# Substitutions in a nanobody against 2'-5' RNA ligase

The target is 2'-5' RNA ligase from the Terrabacteria group.

Target sequence: MHGIVSLLPQPYYKEVESIWNKLEKEIGLTGVRVTPYPHFSWQIAESYDMDKLINVFEDIAVCTKPFEVKTTGIGLFTGKSPVVFIPVVKDVQLLKFHYSIWERLKQVGEDISDYYSPQSWVPHISLAYEDVTKENIGKVLKKLSFMDFSWSFEVDNISFIYEPNGQIGEVKYRIDFKR

Starting nanobody, numbered sequentially along the chain: QVQLQESGGGLVQAGGSLRLSCAASGSGFGFIYMGWYRQAPGKEREFVAGILRGGTTFYADSVKGRFTISRDNAKNTVYLQMNSLKPEDTAVYYCAVSNEVSLSSIYVDEDDNYYWGQGTQVTVSS

This is the structural model for those sequences.
């Protein structure tokens, strides 16, 4: 599935890459590297009408100034394949921006994931994905639970990750907002 | 691999017109940004005009009202219509394309993110 995302700015882009490297080296986790760009997602869909998507993308970028977000702690999505992540704090500004772009992007996508809808959305930066098991989750949590994930940074871009099923994602488009 | 083919340069008298073209290949979805830059002898390369895939345009103050940028997305081609040419417009004109662009610095040459053409000479005689 493809993603409309914001890529993390430095130094947190490198911080997440460092965490991915530690989890790989010490625990053997590599599932998160299907999308090897530290980010959080606004919308995920099976496909998009690319010409219409680019027009919406451009309009969003020319009308948006960079804005601050904060993170706190770690979180876990439970189920058959748990996800360990850094939650992005859902404040009023983040919620307003997400709501403002959601319907426009939905109009140009097909098979949109409802997990990313404004009503259901838990904004997050993935640390471990797909290969978290009963055998390794304890090691993952011991590694991460005593680290500091209280970050503050600007969201300064909108980007498109092209990720066909069974393939590594690729950043196809990126526009940095006008300051 | 990205390839750029520029055309349309030449010699023209002041007050005349030229139309530059740049055809781009090597991206399946095309490029989000296409632009024109120029470099006169002994000067730094400077921004002339830029256009996003959706049609948003940007112009240097020195060319506003005289130059018009446009693009044909089906052909992955960007055009620069240059009217009311002045001797000060004499330069090598380069096209540039990218799928990564900063709207805060579109007026600045960003070598790491842009693919550049070889340039086409425009000479405006008085």
């Amino acid at each position: 599935m493809h993603g409309i995302v914001s890529l993390l700015p430095q130094p947190y882009y490198k911080e997440v890459e460092s965490i991915w490297n530690k989890l790989e080296k010490e625990i053997g986790l590599t599932g998160v590297r299907v999308t090897p760009y530290p980010h959080f997602s606004w919308q995920i869909a099976e496909s998009y009408d690319m010409d219409k998507l680019i027009n919406v993308f451009e309009d969003i970028a020319v009308c948006t100034k960079p804005f601050e977000v904060k993170t706190t702690g770690i979180g876990l999505f439970t189920g058959k394949s748990p996800v360990v992540f850094i939650p992005v704090v859902k404040d009023v500004q983040l919620l307003k921006f997400h709501y403002s772009i959601w319907e426009r992007l939905k109009q140009v996508g097909e098979d949109i994931s409802d997990y990313y809808s404004p009503q259901s959305w838990v904004p997050h930066i993935s640390l471990a994905y797909e290969d978290v098991t009963k055998e390794n989750i304890g090691k993952v949590l011991k590694k991460l639970s005593f680290m500091d994930f209280s970050w503050s940074f600007e969201v300064d871009n909108i980007s498109f990750i092209y990720e066909p099923n069974g393939q590594i994602g690729e950043v196809k488009y990126r526009i940095d907002f006008k300051r | 691999q990205v390839q750029l083919q520029e055309s349309g340069g030449g010699l023209v008298q002041a007050g005349g017109s030229l139309r530059l073209s740049c055809a781009a290949s090597g991206s399946g979805f095309g490029f989000i940004y296409m632009g024109w830059y120029r470099q006169a002898p002994g000067k730094e390369r400077e921004f002339v005009a830029g256009i996003l895939r959706g049609g948003t345009t940007f112009y240097a103050d020195s060319v506003k009202g005289r130059f018009t940028i446009s693009r044909d997305n089906a052909k992955n081609t960007v055009y620069l219509q240059m009217n009311s040419l002045k001797p000060e417009d004499t330069a090598v004109y380069y096209c540039a394309v990218s799928n990564e662009v900063s709207l805060s610095s579109i007026y600045v040459d960003e070598d790491d993110n842009y693919y550049w053409g070889q340039g086409t000479q425009v000479t405006v005689s008085s």

All structures and outcomes here are computed predictions, and none has been tested by experiment.

## CDR1 and the surface around target Tyr173

Computationally, the binder carrying G30P/E100I binds more favorably than the starting design. Gly30 only grazes target Tyr173, whereas Pro30 rests against target Met50 and Ile54 and makes a backbone hydrogen bond to Tyr173. In CDR3, Ile100 lies against target Arg174, as the glutamate did. Proline may help by adding nonpolar surface and stiffening the loop, though neither substitution is tested alone. This variant becomes the working design.

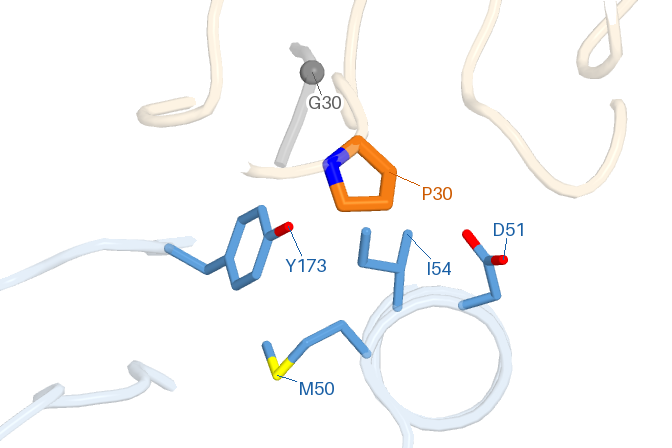
G30P beside target Met50, Ile54 and Tyr173, with the old side chain gray, the new one orange and target residues blue. Each close-up shows one of several predicted models, with close polar atoms joined by dashes; the text goes by what most predictions agree on, which may be fewer bonds.

Once F29L/S102A is in the sequence, predicted affinity is much lower. The binder's Phe29 spans target Met50, Tyr162, Lys172 and Tyr173, but the smaller leucine reaches only Lys172 and Tyr173. Ala102, lacking a hydroxyl, gives up the serine's hydrogen bond to target Asp176. Either loss could matter, and the pair is dropped.

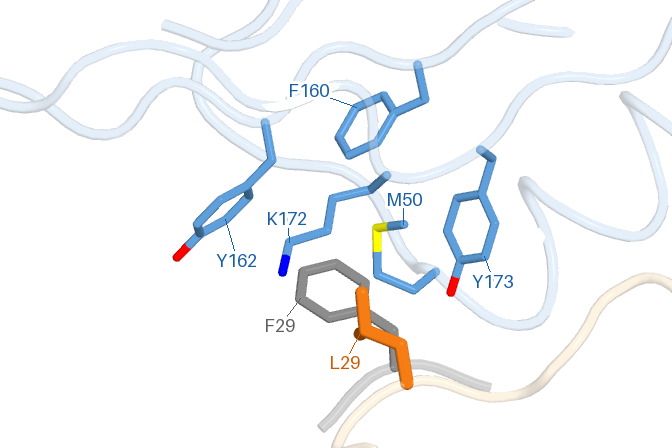
F29L among target Met50, Phe160, Tyr162, Lys172 and Tyr173.

Against the target, the F29S/P30D variant is predicted to perform worse than the working design. Ser29 keeps none of the phenylalanine's contacts. Asp30 loses the proline's interactions and brings a negative charge close to target Asp51, which probably repels it. Neither substitution is kept.

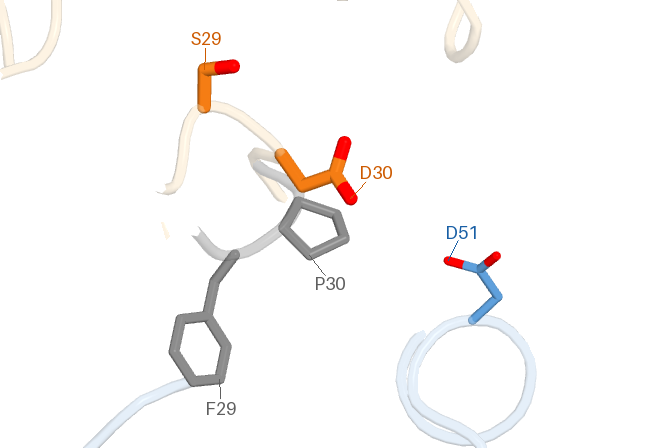
F29S/P30D near target Asp51, with the old binder laid onto the new pose.

According to the prediction, the F29S/G55N variant binds far worse than the working design. Ser29 again finds no steady contact, and neighboring Pro30 loses its hold on target Ile54 and Tyr173. Asn55 merely brushes target Glu58, like the glycine before it. This step is also discarded, and the repeated losses suggest that the ring of Phe29 anchors CDR1.

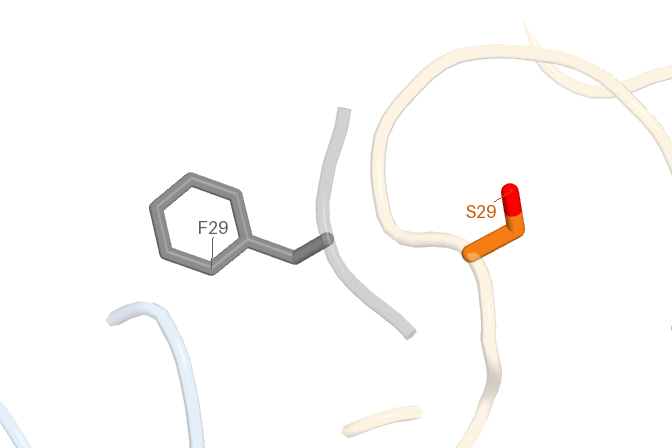
F29S, with the old binder laid onto the new pose and no target residue close enough to draw.

## The target's helix and C-terminal strand

If you make R53Y/S104D in this binder, predicted binding goes up. Tyr53 trades the arginine's salt bridge with target Asp51 for a hydrogen bond and close packing, stays against target Ile54, and adds a backbone hydrogen bond to target Glu58. Where Ser104 had no steady contact, Asp104 meets target Lys178 and Arg179 and hydrogen-bonds to the latter's backbone. An acid plausibly suits this basic tail, but either substitution could be responsible. Both are carried forward.

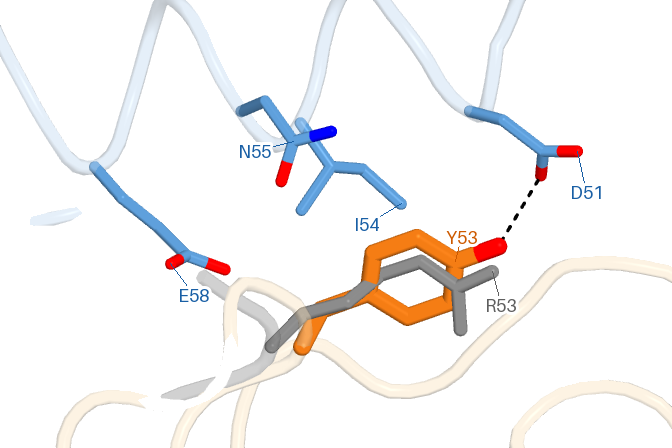
R53Y beside target Asp51, Ile54, Asn55 and Glu58.

With I32H/N99L, the modelled interaction is severely undermined. The binder's Ile32 sits among target Ile54, Tyr173 and Ile175, and the more polar histidine loses contact with Tyr173. Leu99 touches target Lys172 and Tyr173 but lacks the main-chain hydrogen bond that Asn99 makes with target Arg174. Poorer packing and disturbed strand pairing may both contribute, and the working design stands.

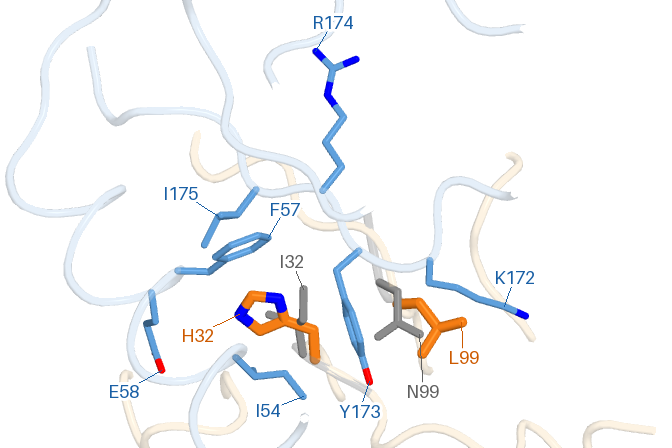
I32H/N99L with target Ile54, Lys172, Tyr173, Arg174 and Ile175.

Computationally, the binder carrying N99D/L103S binds much less favorably than the working design. Asp99 keeps the main-chain pairing and gains a salt bridge to target Lys172. Ser103, however, exchanges the leucine's packing against target Ala61 and Val62 for a backbone hydrogen bond to target Asp176. The lost hydrophobic contact may outweigh the polar gains, and the pair is set aside.

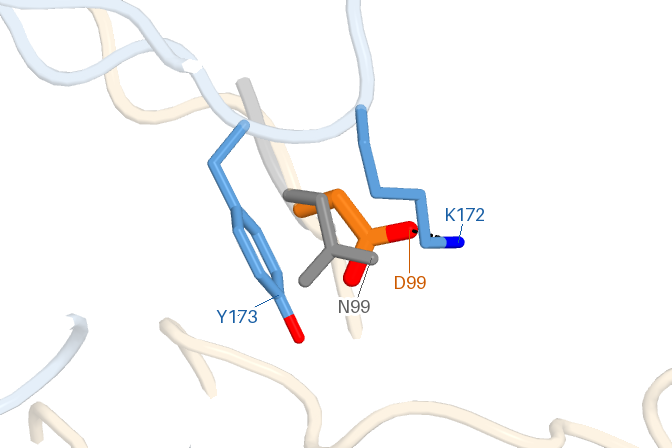
N99D beside target Lys172 and Tyr173.

Once L52Y/L103N is in the sequence, affinity is expected to be lower. Tyr52 lies against target Glu58, as the leucine did. Asn103 hydrogen-bonds to the backbone of target Phe177 but leaves target Ala61 and Val62, again suggesting that this patch prefers a nonpolar partner. Neither substitution is retained.

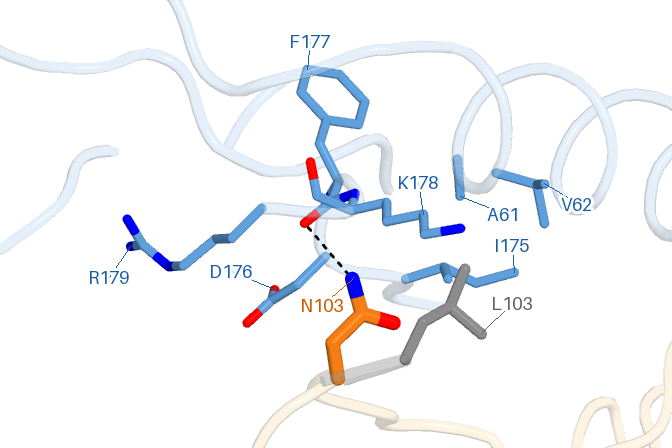
L103N with target Ala61, Val62 and Ile175 through Arg179.

## Binder position 53 and the hydrophobic contacts

Against the target, the L52Y/Y53W variant performs worse than the working design in the prediction. Tyr52 again adds no new contact. Trp53 still covers target Asp51 and Ile54 but loses the tyrosine's hydrogen bond to Asp51. That loss may matter, although L52Y could be a burden both here and in the previous step. The working design is unchanged.

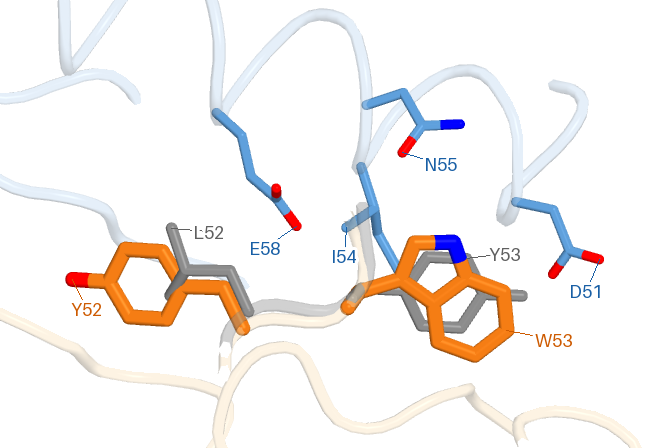
L52Y/Y53W beside target Asp51, Ile54, Asn55 and Glu58.

According to the prediction, the Y53N/D111N variant binds about as well as the working design. Asn53 preserves the hydrogen bonds to target Asp51 and Glu58 and the contact with target Ile54, so a large ring seems dispensable here. Binder position 111 makes no steady contact in either form. The pair is not adopted.

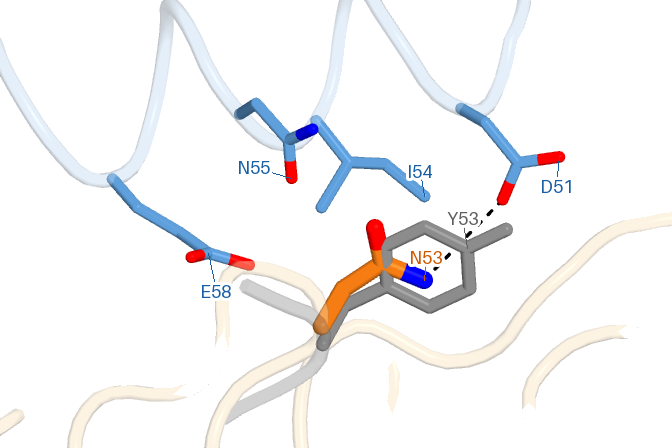
Y53N beside target Asp51, Ile54, Asn55 and Glu58.

If you make Y53S/S102N, predicted binding stays roughly level. Ser53 hydrogen-bonds to target Asn55 in place of Asp51, while Asn102 adds a hydrogen bond to the existing contact with target Asp176. Position 53 can apparently use either polar partner on the helix. With no clear gain, the working design stays.

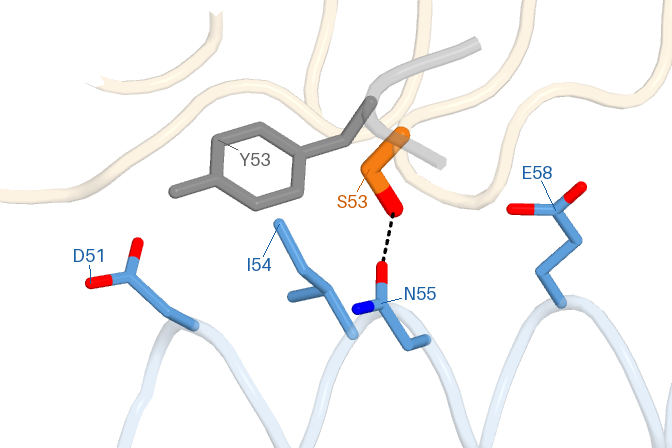
Y53S beside target Asp51, Ile54, Asn55 and Glu58.

With P30V/L103F, the modelled strength of the interaction is essentially undisturbed. Phe103 keeps the leucine's contact with target Ala61 and Val62 and extends to target Asp176, Phe177 and Lys178. Val30 touches target Ile54 and Tyr173 without the proline's backbone hydrogen bond, and the binder's Phe29 loses much of its packing. Gains and losses may cancel, and neither substitution is kept.

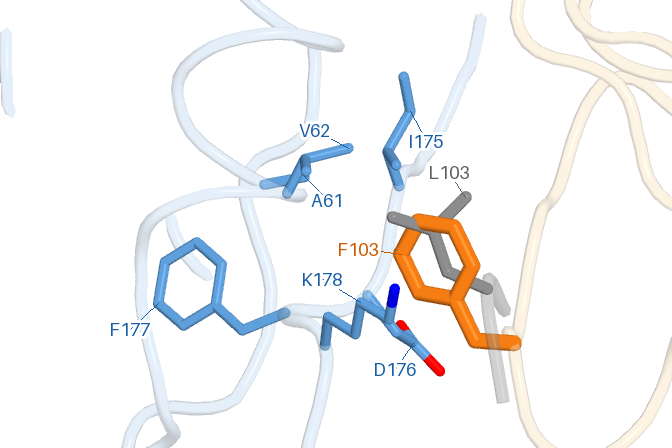
L103F among target Ala61, Val62, Asp176, Phe177 and Lys178.

Computationally, the binder carrying I32V/Y53V binds far less favorably than the working design. The shorter Val32 no longer reaches target Ile54. Val53 does touch that residue, but loses the tyrosine's hydrogen bonds to target Asp51 and Glu58. The variant is discarded, and its result fits a need for reach at position 32, polarity at 53, or both.

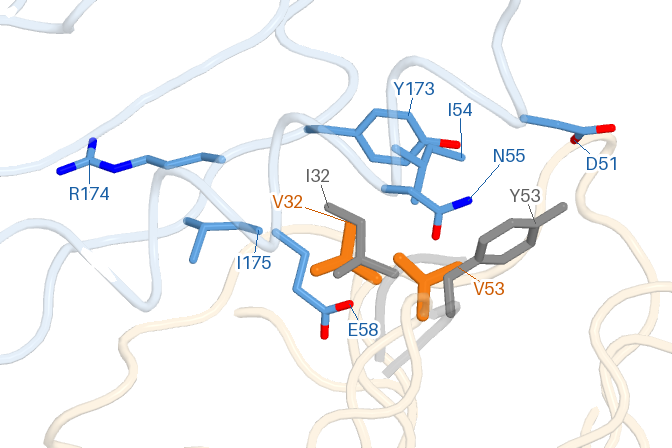
I32V/Y53V with target Asp51, Ile54, Glu58, Tyr173 and Ile175.

## CDR2 around target Asn55 and Glu58

Once S27A/L52N is in the sequence, computed affinity is much lower. Binder position 27 has no steady contact before or after, and Asn52 sits against target Glu58 just as Leu52 does. The contacts do not explain this drop, and the pair is left behind.

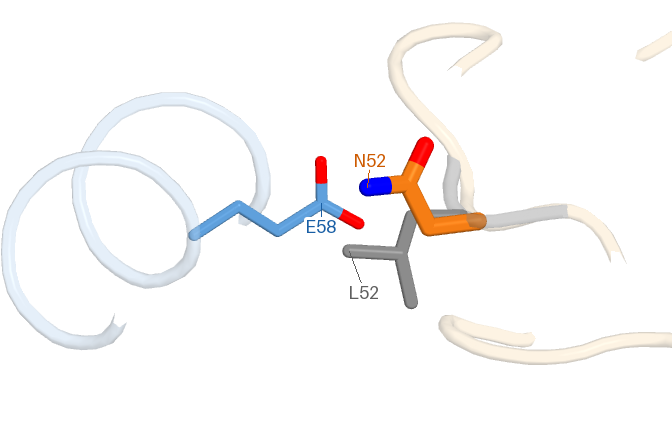
L52N beside target Glu58.

Against the target, the G54S/D111N variant is predicted to perform better than the working design. Ser54 retains the glycine's backbone hydrogen bond to target Glu58 and adds another through its hydroxyl, a good donor for a carboxylate. Position 111 again makes no steady contact, so the serine is the likelier cause, though it is not tested alone. Both join the working design.

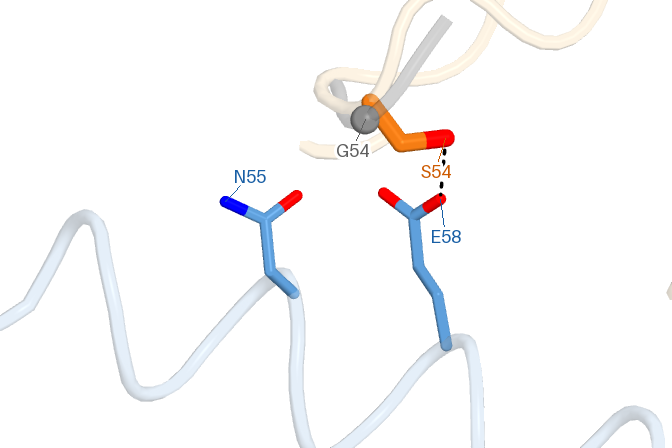
G54S beside target Asn55 and Glu58.

According to the prediction, the Y53H/F58Y variant binds better than the working design. His53 keeps the tyrosine's contacts and hydrogen-bonds to target Asn55 as well as Asp51. Its ring nitrogens may suit it to bridging partners that Asn53 and Ser53 engaged separately. Binder position 58 has no steady contact with either side chain, though an indirect effect is possible. Both substitutions are kept.

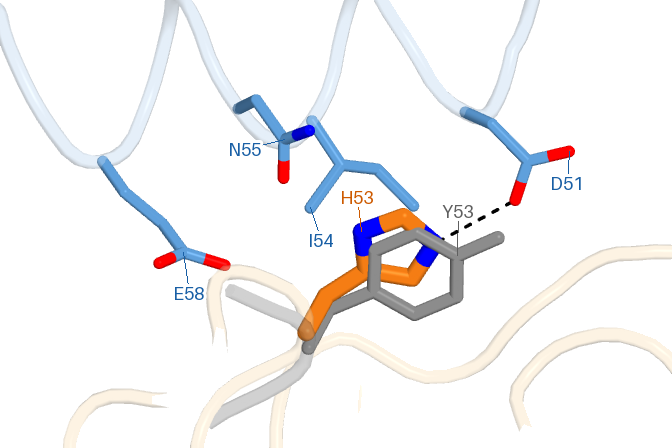
Y53H beside target Asp51, Ile54, Asn55 and Glu58.

If you make H53Y/I100T, predicted binding goes down. Restoring Tyr53 removes the hydrogen bond to target Asn55, while Thr100 lies against target Arg174 as the isoleucine did. This supports a role for the histidine's bridge, although the more polar threonine may share the blame. The working design keeps His53 and Ile100.

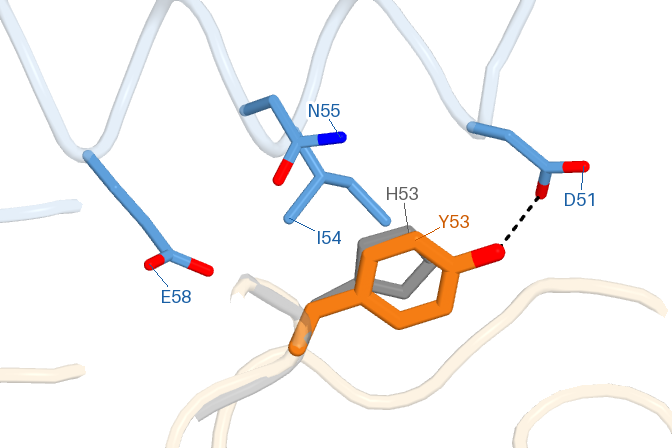
H53Y beside target Asp51, Ile54, Asn55 and Glu58.

## The whole interface

The best design carries G30P/R53H/G54S/F58Y/E100I/S104D/D111N. It is predicted to bind far better than the starting nanobody, with a confidently modelled interface.

Final sequence: QVQLQESGGGLVQAGGSLRLSCAASGSGFPFIYMGWYRQAPGKEREFVAGILHSGTTYYADSVKGRFTISRDNAKNTVYLQMNSLKPEDTAVYYCAVSNIVSLDSIYVDENDNYYWGQGTQVTVSS

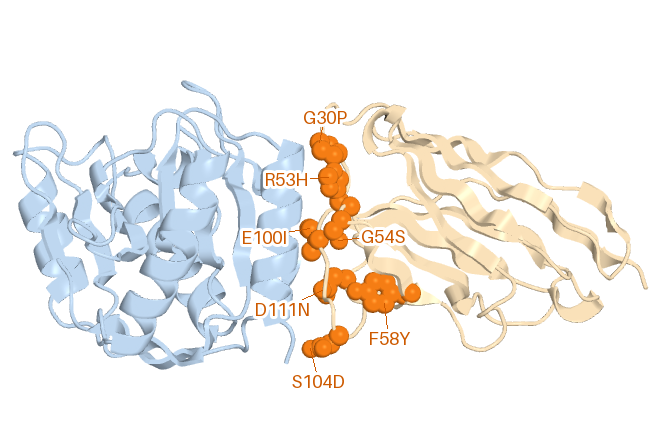
The final complex, with the target pale blue, the binder pale orange and side chains that differ from the start as orange spheres.

The predictions favor a binder with hydrophobic anchors in CDR1 and CDR3 and hydrogen-bonding groups in CDR2, although paired substitutions make each preference an inference. In CDR1, they favor aromatic Phe29, compact nonpolar Pro30 and the full length of Ile32 over the surface formed by target Met50, Ile54, Tyr162 and Tyr173. In CDR2, they favor Leu52, a side chain at 53 that hydrogen-bonds to target Asp51 or Asn55 (ideally both, as histidine does), and a small donor at 54 for target Glu58.

In CDR3, they favor main-chain pairing of Asn99 and Val101 with the target strand, isoleucine at 100, a hydrophobic side chain at 103 for target Ala61 and Val62, and an acid at 104 by the basic tail. They argue against shrinking Phe29, placing an acid at 30, shortening Ile32 or making it polar, putting tyrosine or asparagine at 52, using valine or tryptophan at 53, and trading the hydrophobic contact at 103 for a hydrogen bond.